A tryptophan on one of the target's helices marked a site that extended across a neighbouring β-strand to a second helix bearing basic residues. The target was an oxidoreductase FAD/NAD(P)-binding domain-containing protein, and the binder was a nanobody. All structures and binding effects described here were computed, and none was measured.

Target sequence: MWAEGPYGALTAQRRSRGKVLLVAGGVGITPMRALFETLPGASGDITLLYRANTTQDLALWGELAKIAEERGARLMYAVNSPDGERPDISAESLQRKIPDVDRHDVFMCGPPGFAQSVYEALRGAGVPARRIHHESFEM

Starting nanobody: QLQLVESGGGLVQAGGSLRLSCTASGSIYDAGWFRQGPGKEREFVAYIYWDGGSTYYADSVKGRFTISRDNAKNTLYLQMNSLKSEDTAVYYCAALDDGGEIGPAVWGKGTRVTVSS

Residues were numbered sequentially along each chain, not by an antibody scheme. Each variant was made from the current lead, initially the starting nanobody.

## Variant 1: Gly100→Glu and Ile102→Thr

Both substitutions lay in the binder's third hypervariable loop, CDR3. Gly100 had formed backbone hydrogen bonds with target Val79 and Asp88, while Ile102 occupied a largely hydrophobic pocket formed by target Leu49, Ala78, Ile89, Leu94 and Lys97. The pair was predicted to be deleterious, and no reliable binding mode emerged. Lost backbone freedom or added polarity in the pocket could have been responsible.

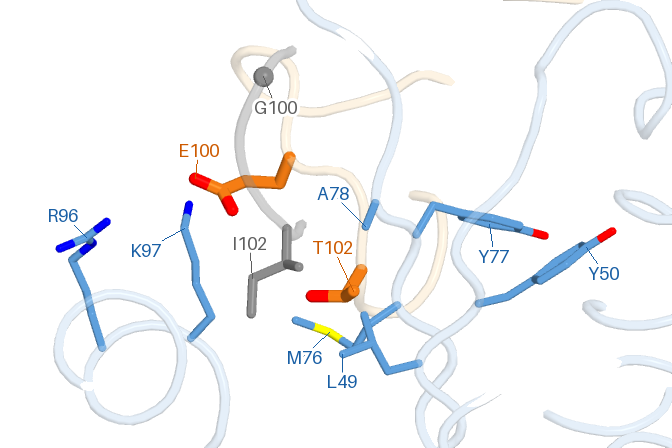
Ile102→Thr and Gly100→Glu laid onto the earlier pose, with old side chains gray, new ones orange and target residues, including Leu49, Ala78 and Lys97, blue. Each close-up shows one of several predicted models, with close polar atoms joined by dashes; the description keeps to bonds found in a majority of the models.

## Variant 2: Gly103→Pro

The backbone of CDR3 Gly103 had hydrogen-bonded to that of Tyr77 in the target's strand. Proline ranked worse and left the complex uncertain. It lacks an amide hydrogen and restricts the backbone, which probably hindered this pairing.

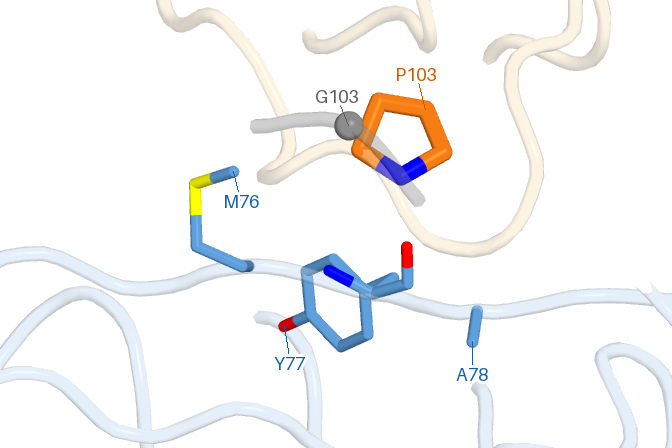
Gly103→Pro laid onto the earlier pose, beside target Met76, Tyr77 and Ala78.

## Variant 3: Gly103→Ile

The same glycine, paired with target Tyr77, was changed to isoleucine. Predicted binding was weaker, and the binder could not be placed reliably. Since isoleucine retains the amide hydrogen, the two results suggested a need for glycine's small size or flexibility.

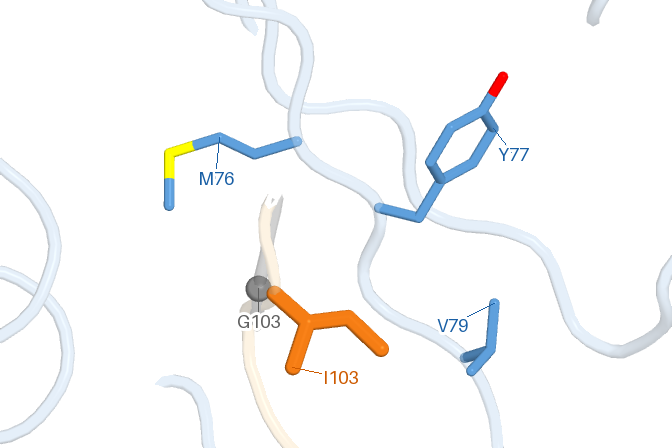
Gly103→Ile with target Met76, Tyr77 and Val79.

## Variant 4: Leu96→Ala

Leu96, early in CDR3, had rested against target Trp61, Tyr77 and Val79. The alanine variant was a poorer predicted binder, with no dependable pose. A methyl group was probably too short to cover this hydrophobic patch.

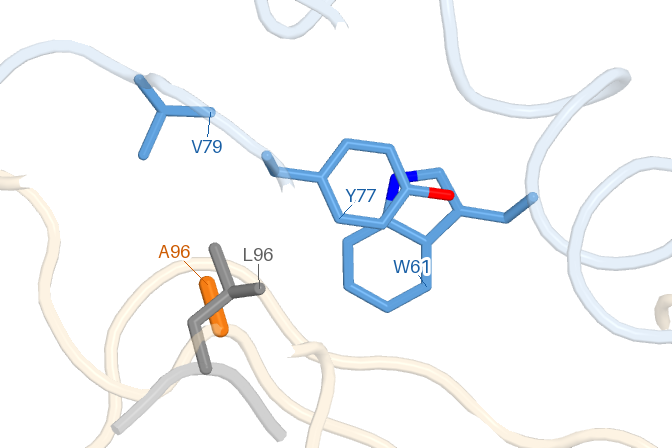
Leu96→Ala with target Trp61, Tyr77 and Val79.

## Variant 5: Tyr29→Glu and Tyr47→Asp

Tyr29 in CDR1 had contacted target Val79 and Pro82 and hydrogen-bonded to the Asn80 backbone. Binder Tyr47, bordering CDR2, had touched target Leu58 and hydrogen-bonded to Thr54. Together the substitutions were expected to hurt, and no convincing complex formed. Small acids may have been poor replacements for aromatic surface, although their effects were not separated.

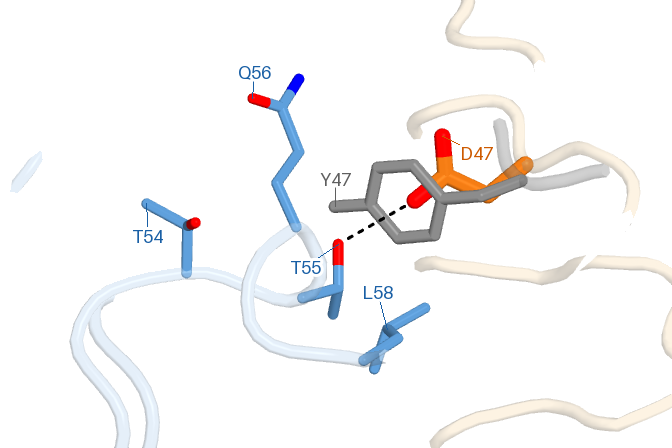
Tyr47→Asp with target Thr54, Thr55, Gln56 and Leu58.

## Variant 6: Ile102→Val

Binder Ile102, seated among target Leu49, Ile89 and Leu94, was shortened by one carbon. The variant ranked worse and had no well-defined pose. Valine preserves hydrophobicity, so the pocket appeared to require volume as well. The starting nanobody remained the current lead.

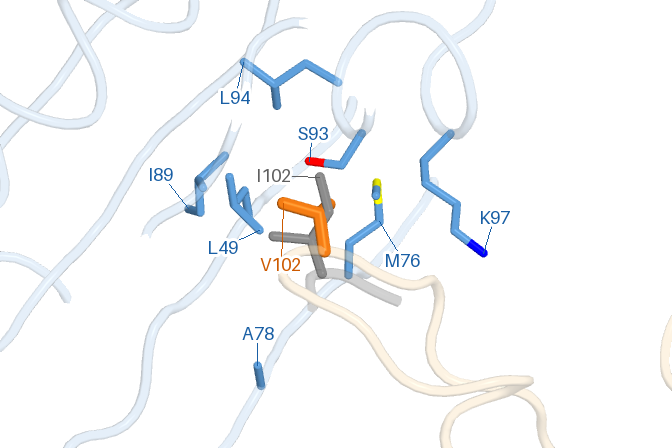
Ile102→Val with target residues including Leu49, Ile89, Leu94 and Lys97.

## Variant 7: Asp51→Asn and Ala105→Leu

Asp51 in CDR2 had made no persistent target contact, and Ala105 in CDR3 had touched target Tyr77. The pair was predicted to be beneficial and became the current lead. Leu105 reached both Trp61 and Tyr77 of the target, whereas Asn51 only grazed target Asp83. The binder shifted, gaining salt bridges from its Asp30 and Asp97 to target Arg86 and Lys97, respectively, while its Arg42 lost one to target Glu69. Fuller coverage of the aromatic patch was a plausible cause, but neither substitution was tested alone.

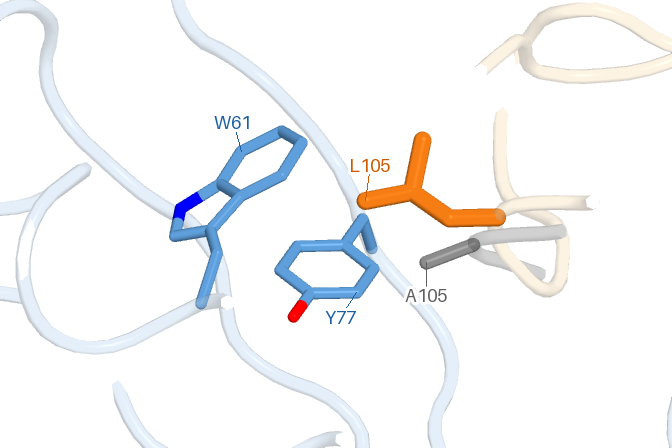
Ala105→Leu with target Trp61 and Tyr77.

## Variant 8: Tyr49→Arg

Tyr49 in CDR2 had lain against target loop residues Ser81 and Arg86. Arginine was predicted to be neutral, leaving the current lead unchanged. It hydrogen-bonded to the backbone of target Asn80, and binder Trp50 met target Pro82. Loss of the salt bridge between binder Asp30 and target Arg86 may have offset these gains.

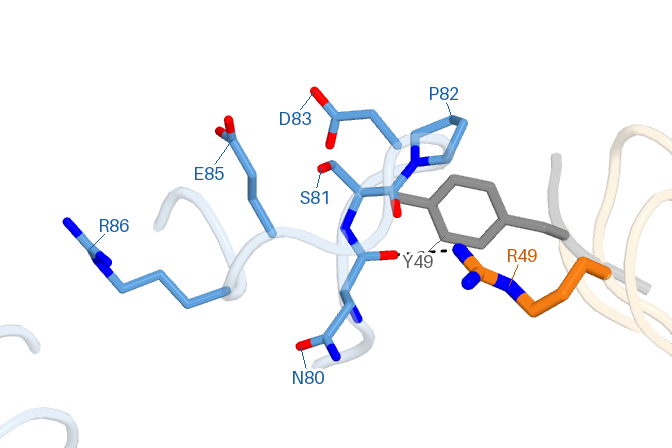
Tyr49→Arg with target residues including Asn80, Ser81, Pro82 and Arg86.

## Variant 9: Tyr47→Gly

In the current lead, Tyr47 had contacted target Leu58, Trp61 and Val79. Removing its side chain left predicted binding about the same, and the substitution was not retained. Gly47 scarcely reached target Leu58, but the binder repositioned, restoring its Arg42 salt bridge to target Glu69 while losing others. This rearrangement may have compensated for the missing ring.

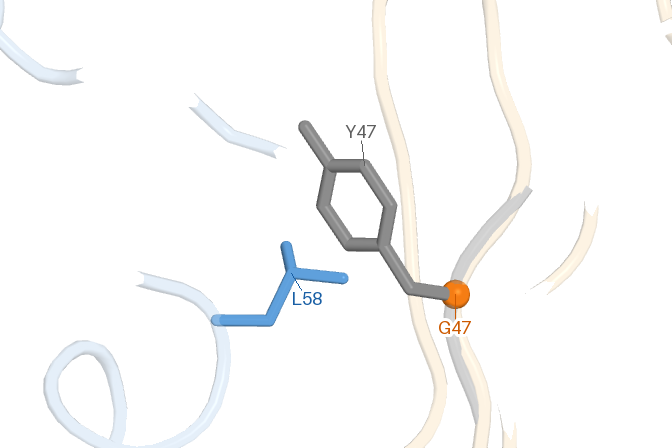
Tyr47→Gly near target Leu58, with the old binder laid onto the new pose.

## Variant 10: Pro104→Met

Pro104 in CDR3 had sat against target Met76. Methionine ranked better and was carried forward. It only brushed target Leu75 and Met76, so its own contacts did not explain the gain. Removing proline may have let the loop settle, since binder Leu96 now reached target Tyr77 and binder Asp98 formed a salt bridge with target Lys97.

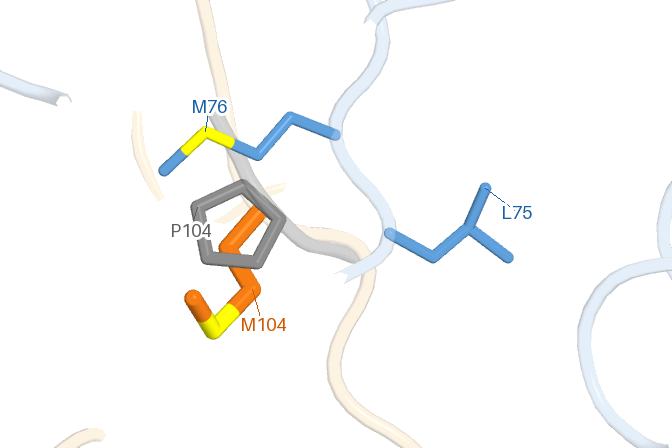
Pro104→Met with target Leu75 and Met76.

## Variant 11: Asp98→Ser

Serine replaced CDR3 Asp98, which had formed that salt bridge with target Lys97. The change was predicted to be neutral and was not kept. Ser98 hydrogen-bonded to the same lysine, and binder Glu101 took up a salt bridge with it, though close to the like-charged target Asp88. The lysine apparently accepted alternative polar partners.

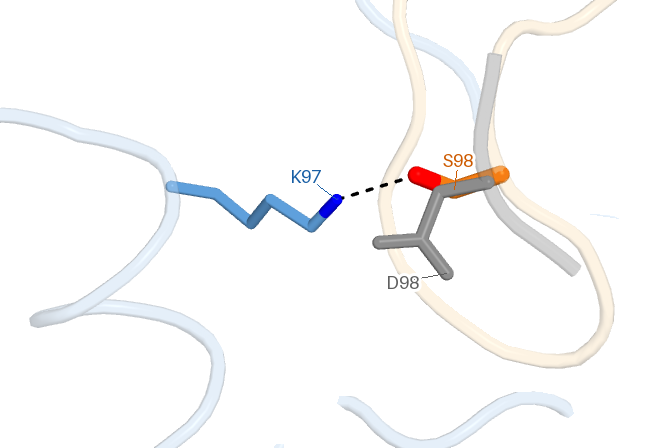
Asp98→Ser with target Lys97.

## Variant 12: Ile102→Val and Leu105→Met

Binder Ile102 had contacted target Leu49, Met76, Ile89, Ser93, Leu94 and Lys97, while binder Leu105 covered target Trp61 and Tyr77. The variant was a poorer predicted binder. Met105 kept both aromatic contacts, but Val102 no longer reached Ser93, Leu94 or Lys97 on the target helix. An underfilled pocket was consistent with variant 6, although methionine may also have contributed.

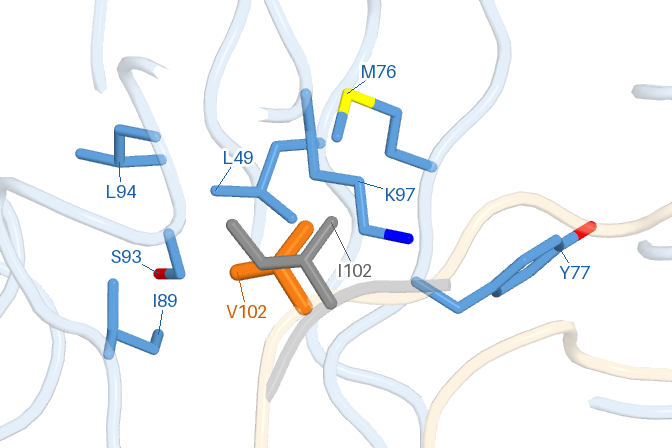
Ile102→Val with target residues including Leu49, Ser93, Leu94 and Lys97.

## Variant 13: Tyr56→Asn and Ile102→Asp

Tyr56, just beyond the CDR2 loop, had touched target Thr55, and binder Ile102 had occupied the pocket. Predicted binding was far weaker, with no credible docking arrangement. Burying a carboxylate among hydrophobic residues was the likely main cost, but the loss of tyrosine was not assessed separately.

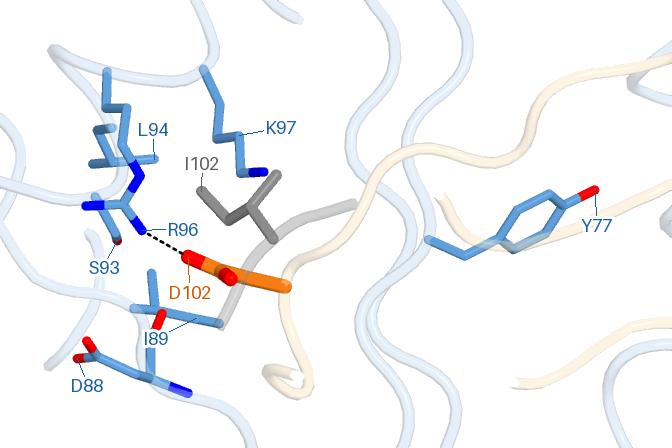
Ile102→Asp with target residues including Ile89, Ser93, Leu94 and Lys97.

## Variant 14: Ile102→Phe

An aromatic ring replaced binder Ile102, which had spanned the pocket from target Leu49 to Lys97. The substitution was expected to help and entered the current lead. Phe102 kept the isoleucine's partners, added target Ala78 and made a backbone hydrogen bond to target Lys97. Nearby, the backbone of binder Gly100 bonded to target Arg86. The larger nonpolar side chain probably filled the pocket more completely.

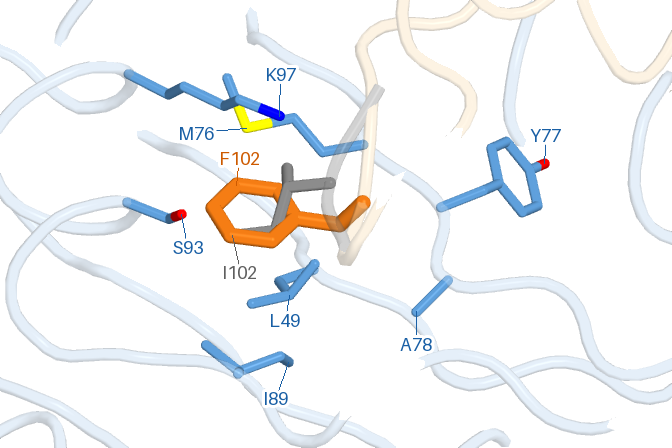
Ile102→Phe with target residues including Leu49, Met76, Ala78, Ile89 and Lys97.

## Variant 15: Tyr49→Arg

Arginine again replaced binder Tyr49, which by now touched only target Ser81. Predicted binding was stronger, and the variant became the current lead. Arg49 hydrogen-bonded to the backbone of target Asn80 and joined binder Trp50 and Asn51 around target Pro82, although binder Asp30 again lost its salt bridge. The difference from variant 8 suggested that the intervening CDR3 substitutions had allowed a closer fit to this target loop.

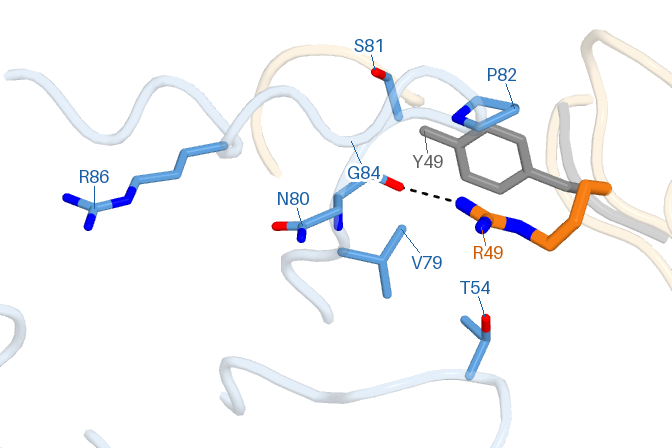
Tyr49→Arg with target residues including Asn80, Ser81, Pro82 and Arg86.

## Final design and target preferences

Variant 15 was the best design and ranked far better than the start, with a confidently predicted interface. It carried Tyr49→Arg, Asp51→Asn, Ile102→Phe, Pro104→Met and Ala105→Leu.

Final nanobody: QLQLVESGGGLVQAGGSLRLSCTASGSIYDAGWFRQGPGKEREFVAYIRWNGGSTYYADSVKGRFTISRDNAKNTLYLQMNSLKSEDTAVYYCAALDDGGEFGMLVWGKGTRVTVSS

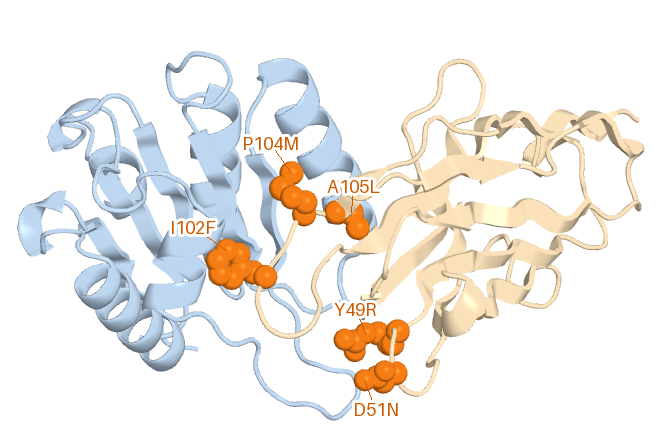
The final complex, with the target pale blue, the binder pale orange and side chains that differ from the start shown as orange spheres.

The predictions favored an interface carried by CDR3. Binder position 102 needed a large hydrophobic side chain for the pocket, with phenylalanine ahead of isoleucine and isoleucine ahead of valine. Glycine was preferred at 103, where the backbone paired with target Tyr77, and methionine outranked proline at 104. Leucines at 96 and 105 covered target Trp61, Tyr77 and Val79, although the contribution of Leu105 was never isolated.

Around this core, acidic or polar binder residues suited target Lys97, and Arg49 helped at the target's Asn80–Pro82 loop only in the later background. Binder Tyr47 and Asp98 tolerated glycine and serine, respectively. The predictions argued against shortening binder residues 96 or 102, placing proline or bulk at 103 and, on the evidence of paired substitutions, putting a polar or charged group in the pocket.